The target was a protein from an unclassified Mesorhizobium containing an antitoxin Xre/MbcA/ParS-like toxin-binding domain; the sequence used may cover only one domain. Its site comprised the N-terminal loop, several helical segments and a later loop residue.

Target sequence: MTLTTTESALRLERISTMANRVFGNHEKAQRWLRKRSRVLNDAPIDLLQSATGATLVEEELNRIGYGIVV

Starting binder, a 122-residue nanobody (VHH): EVQLVESGGGLVQPGRSLTLSCAASGFTFSNYVMGWYRQAPGKQRELVALIWDGLELYADSVKGRFTISRDNAKNSIYLQMNSLRPEDTALYYCAKFGRDDGNPTGPLYEYWGQGTQVTVSS

No binder was made or assayed; all structures and outcomes were computed. Numbering runs sequentially along each chain rather than by an antibody scheme, and residues belong to the binder unless marked as the target's. Each design was made from, and compared with, the working design, meaning the best so far.

The first design carried L57W in CDR2, where the leucine had rested against target L48 and Q49. The edit produced weaker predicted binding and was dropped. Tryptophan kept only target Q49, and L55 lost target R34, suggesting that the large ring fitted this patch poorly.

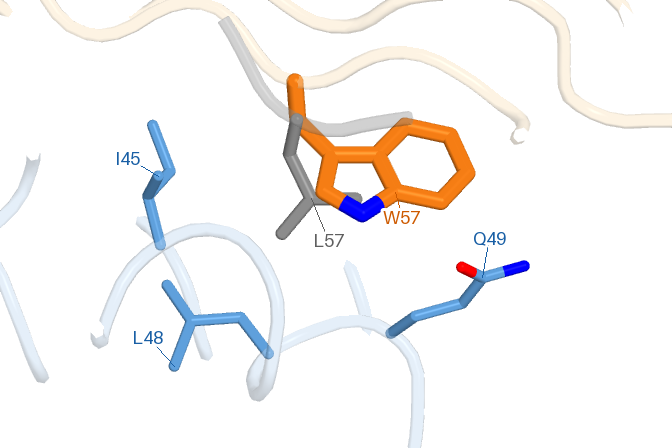
L57W beside target I45, L48 and Q49, with the old side chain gray, the new one orange and target residues blue. Each close-up shows one of several predicted models, with close polar atoms joined by dashes; some don't hold up in repeat predictions, and the text doesn't count them.

L50V shortened a CDR2 side chain that had touched target S8 and L12. The variant was predicted to associate about as readily as the working design and was not kept. Valine met target A9 instead, while L57 reached target L12, possibly compensating.

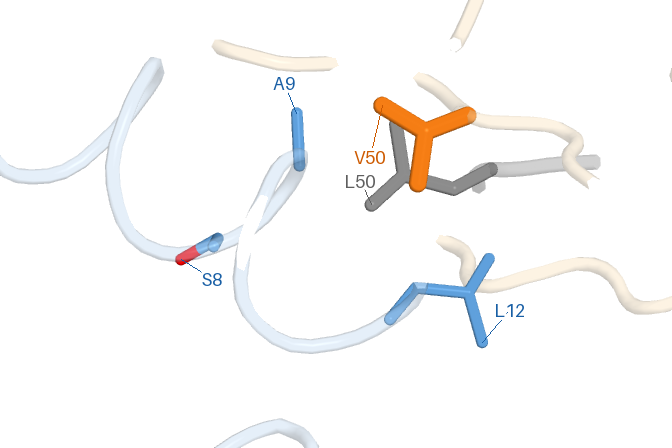
L50V with target S8, A9 and L12.

W52L replaced a CDR2 tryptophan lying against target L12 and E13. Owing to this edit, the modelled complex strengthened, and the variant became the working design. Leucine retained target L12, and R99 in CDR3 gained a salt bridge to target E13, although D53 lost hydrogen bonds. Removing the ring may have opened the glutamate to a charged partner.

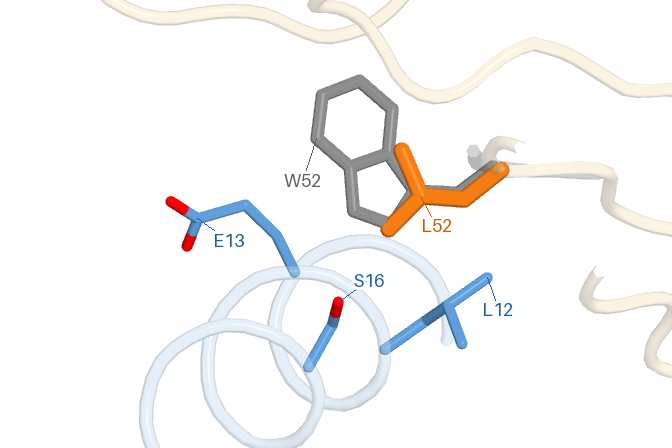
W52L with target L12, E13 and S16.

L50V/L52S changed two leucines that both contacted target L12, with L50 also meeting target S8 and A9. The pair likely made the nanobody a far looser binder and was discarded. No reliable binding arrangement emerged. Since L50V had been tolerated earlier, the small polar serine, or trimming both side chains together, probably removed too much hydrophobic cover.

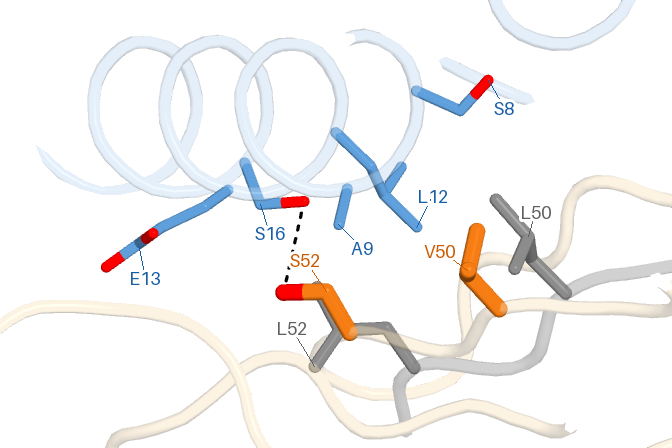
L50V/L52S with target S8, A9, L12, E13 and S16.

The binder was next changed by A59T, at a CDR2 alanine that only grazed target Q49. Essentially no net effect on predicted binding followed, and alanine stayed. Threonine made the same marginal contact, consistent with a position at the rim of the interface.

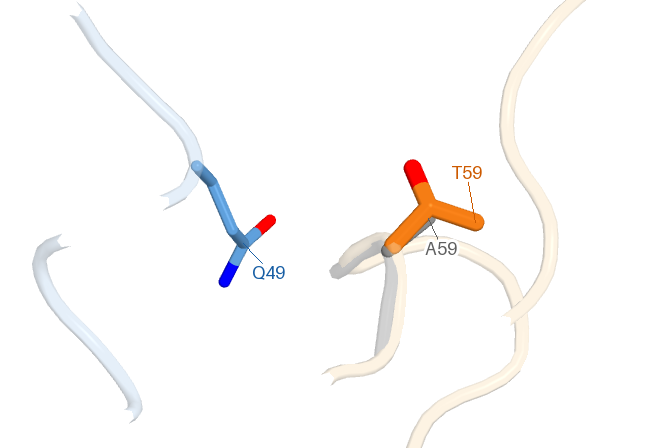
A59T beside target Q49.

V33N/A59Y altered that alanine together with a CDR1 valine in faint contact with target A9, L12 and E13. The predicted binding outlook was strongly negative, and neither edit was kept. The binder could not be placed with confidence. A polar amide may have suited the largely nonpolar patch poorly, but the bulky tyrosine could also have been responsible.

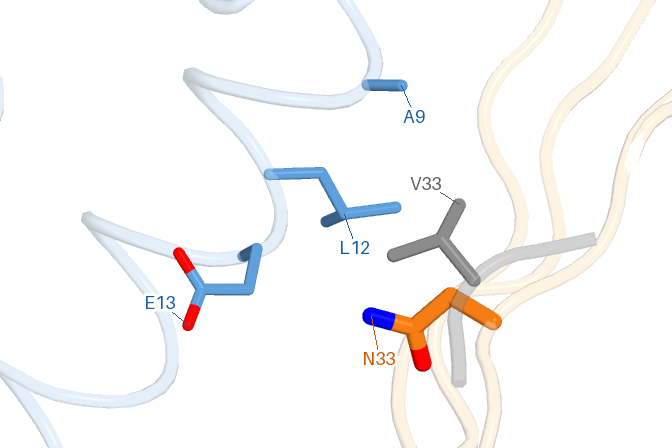
V33N, laid onto the earlier design's pose, with target A9, L12 and E13.

F97L removed a CDR3 ring that had pressed against target T6 and A9. What it produced was weaker computed binding, so phenylalanine remained. Leucine touched target A9 and L10 but no longer T6, suggesting that the ring's reach toward the threonine mattered.

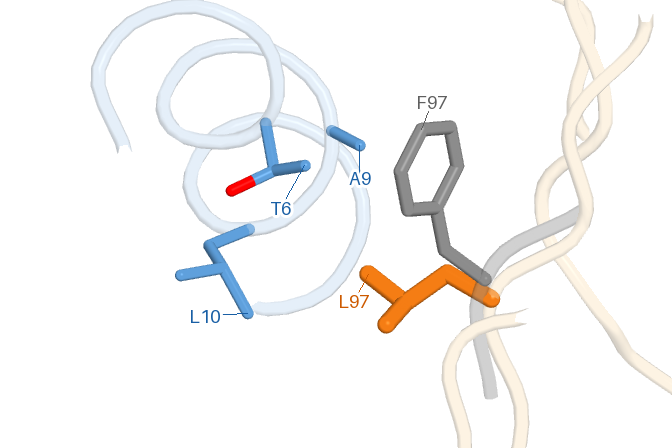
F97L with target T6, A9 and L10.

V33I/E56K changed two lightly engaged residues: V33, near target A9, L12 and E13, and E56 in CDR2, near target I45. This variant was expected to associate more readily and became the working design. Isoleucine packed against all three of valine's neighbours and L55 regained target I45, whereas K56 stayed peripheral. Better filling of the space over the helix was a plausible cause, although the charge reversal was not examined separately.

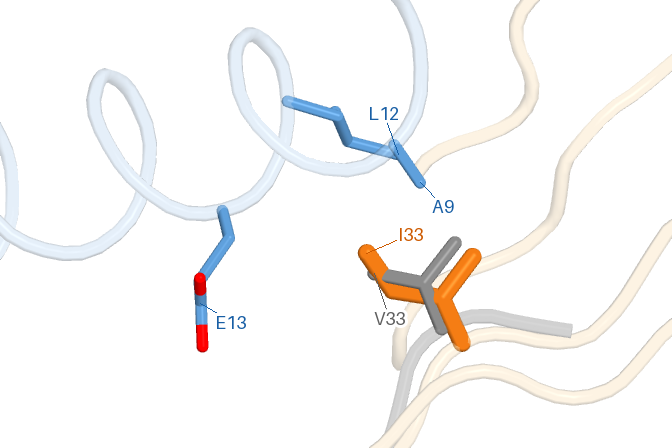
V33I with target A9, L12 and E13.

Y58E replaced a CDR2 tyrosine that only brushed target Q49. With this edit the modelled complex weakened, and tyrosine was retained. The E58 backbone formed a hydrogen bond to target Q49, but L55 lost target I45. The new bond may not have repaid the lost hydrophobic packing.

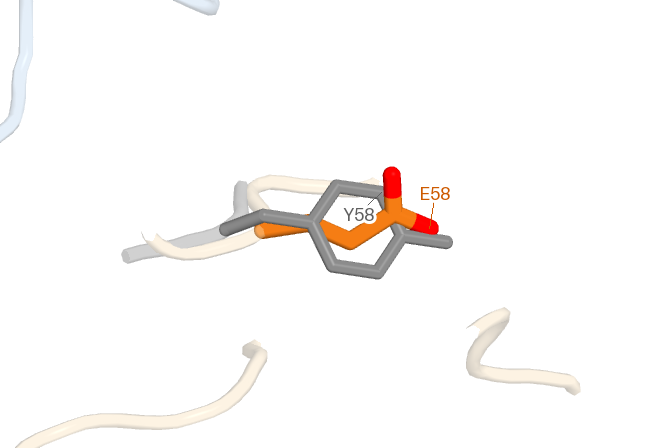
Y58E, with no target residue close enough to be drawn.

L52F put a ring where leucine had touched target L12. It was predicted to give a looser binder and was dropped. Phenylalanine spread across target L12, E13 and S16, but I33 lost target L12 and L55 lost target I45. As with tryptophan, aromatic bulk here seemed to interfere with other residues' contacts.

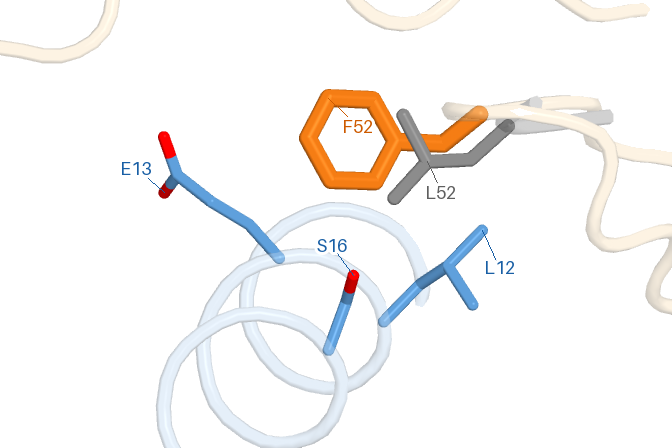
L52F with target L12, E13 and S16.

CDR1 was then changed by F29V/I33L; F29 had made no persistent target contact, while I33 had lain against target A9, L12 and E13. Enhanced predicted binding followed, and both edits entered the working design. Binder L33 kept target A9 and L12. In CDR3, P107 reached target L3 and L108 formed a backbone hydrogen bond with target T4, while framework Y37 shifted from target T5 to T6. A closer hold on the N-terminal loop may explain the gain, which could not be assigned to either edit alone.

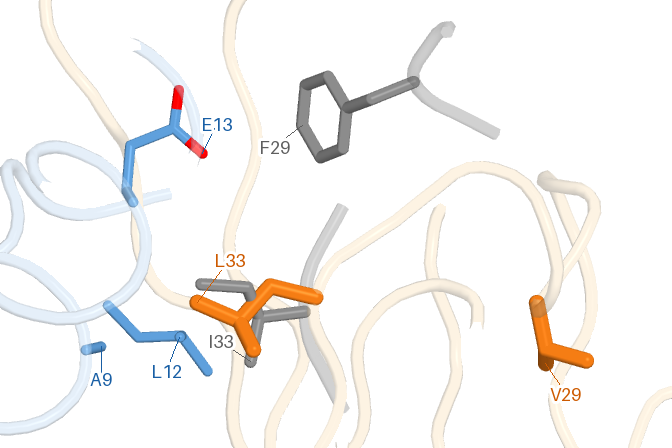
F29V/I33L with target A9, L12 and E13.

L33I/Y109D altered the leucine touching target A9 and L12 and a CDR3 tyrosine lying along target M1, T2 and L3. The predicted outlook was roughly neutral, and the working design stood. Aspartate made no lasting contact, but isoleucine added target E13 and Y37 returned to target T5. Gains may have offset losses, or the tyrosine may have contributed little.

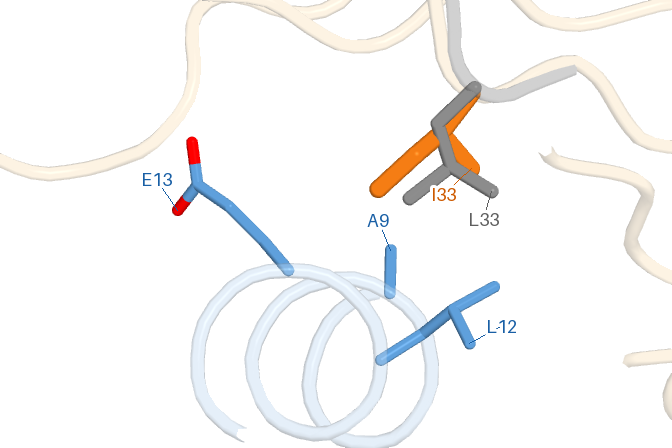
L33I with target A9, L12 and E13.

K56W/E110N replaced the lysine skimming target I45 and a CDR3 glutamate. E110 had packed against target T2 and T4 and formed hydrogen bonds to target T6 and the backbones of T2 and T5. The edits produced far weaker predicted binding and were discarded. Tryptophan reached target R34, but asparagine held no steady contact. Loss of the glutamate's polar network was the likely, though not isolated, cause.

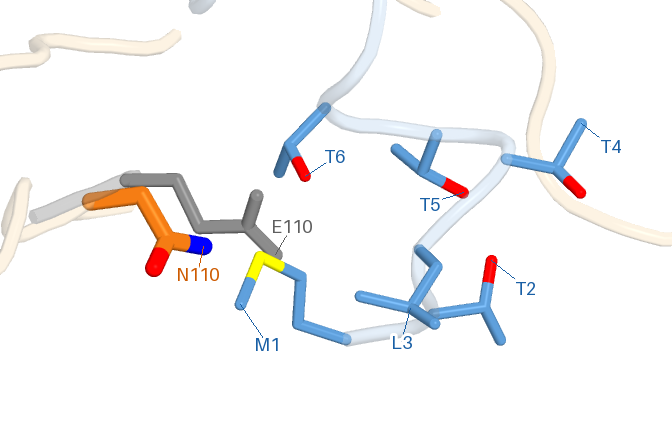
E110N with target M1 through T6.

F97Y added a hydroxyl to the ring contacting target T6 and A9. The variant was predicted to associate far less readily and was not kept. Tyrosine retained only target A9, and Y37 lost its hydrogen bond to target S8. Like leucine, tyrosine gave up target T6, suggesting a space closely matched to phenylalanine.

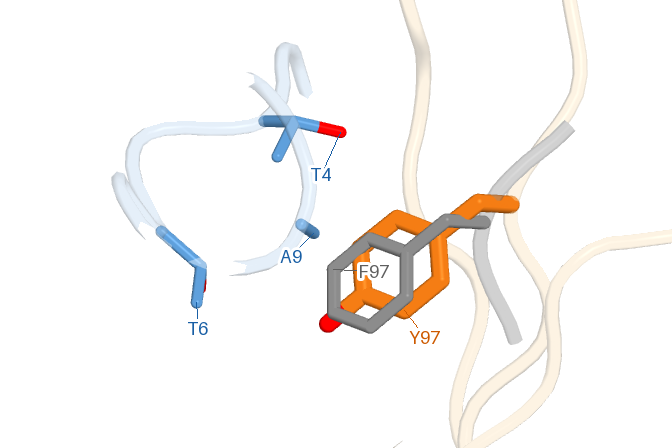
F97Y with target T4, T6 and A9.

P107V/L108Y changed adjacent CDR3 residues. Proline had touched target L3, while leucine had contacted target T4, L10 and E13 and paired with the T4 backbone. Owing to these edits, the modelled complex weakened greatly, and both were dropped. Valine disengaged; tyrosine kept target L10 and hydrogen-bonded to target E13 but lost target T4. The R99 salt bridge also disappeared. Either the loss of proline's rigidity or the added bulk could have unsettled the loop.

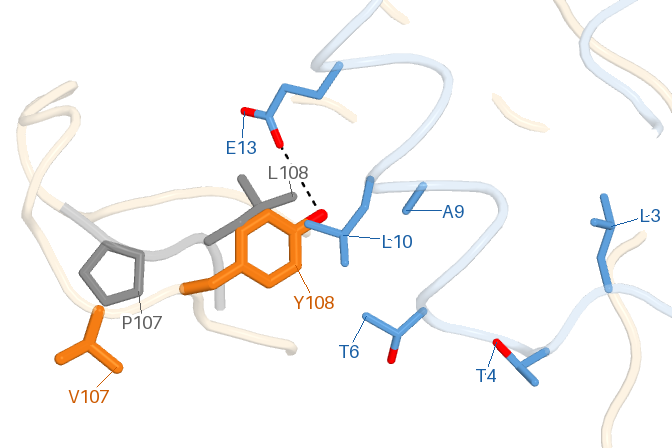
P107V/L108Y with target L3, T4, L10 and E13.

D53N/E110Y changed a CDR2 aspartate resting on target H26 and the glutamate bonded to target T2, T5 and T6. The computed binding outlook was sharply negative, and neither edit was adopted. N53 still met target H26, whereas Y110 lay against target M1, T5 and T6 without the hydrogen bonds. This again implicated the glutamate, although both of its replacements came with a second edit.

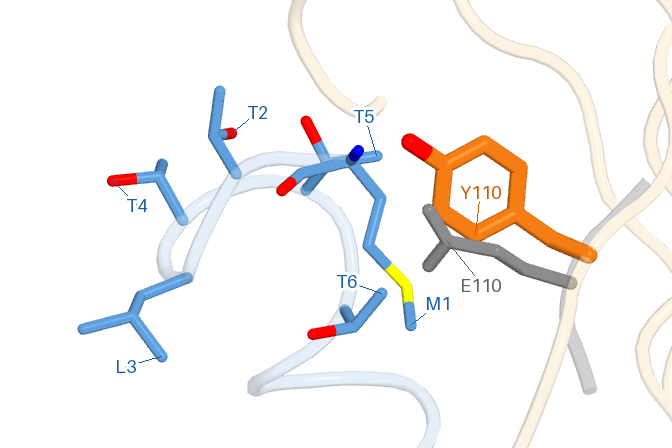
E110Y with target M1 through T6.

The best design overall carried F29V/V33L/W52L/E56K. It was predicted to bind far better than the starting nanobody, and its interface was modelled with confidence.

Final sequence: EVQLVESGGGLVQPGRSLTLSCAASGFTVSNYLMGWYRQAPGKQRELVALILDGLKLYADSVKGRFTISRDNAKNSIYLQMNSLRPEDTALYYCAKFGRDDGNPTGPLYEYWGQGTQVTVSS

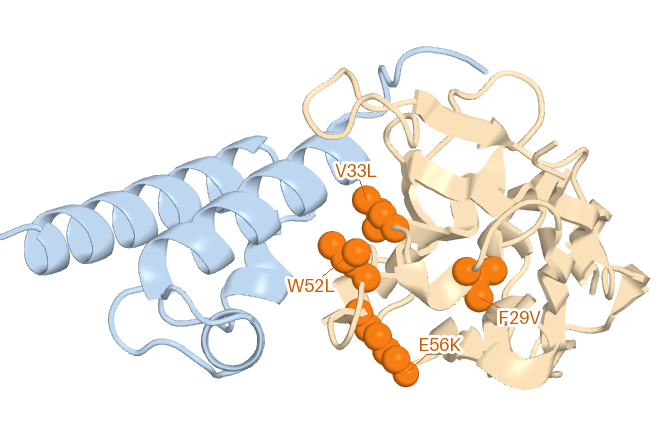
The whole final complex, with the target pale blue, the binder pale orange and side chains that differ from the start as orange spheres.

The predictions favored medium-sized aliphatic side chains at binder positions 33, 50 and 52, around target A9 and L12, with R99 pairing with target E13. Leucines at 55 and 57 covered the patch around target I45, beside D60's hydrogen bonds to target Q49. Along the target's N-terminal loop, the models preferred phenylalanine at 97 and, on the evidence of paired edits, proline at 107, leucine at 108 and a hydrogen-bonding glutamate at 110. They disfavored aromatic rings at 52, tryptophan at 57, glutamate at 58, leucine or tyrosine at 97 and, less certainly, small polar residues at 33 or 52.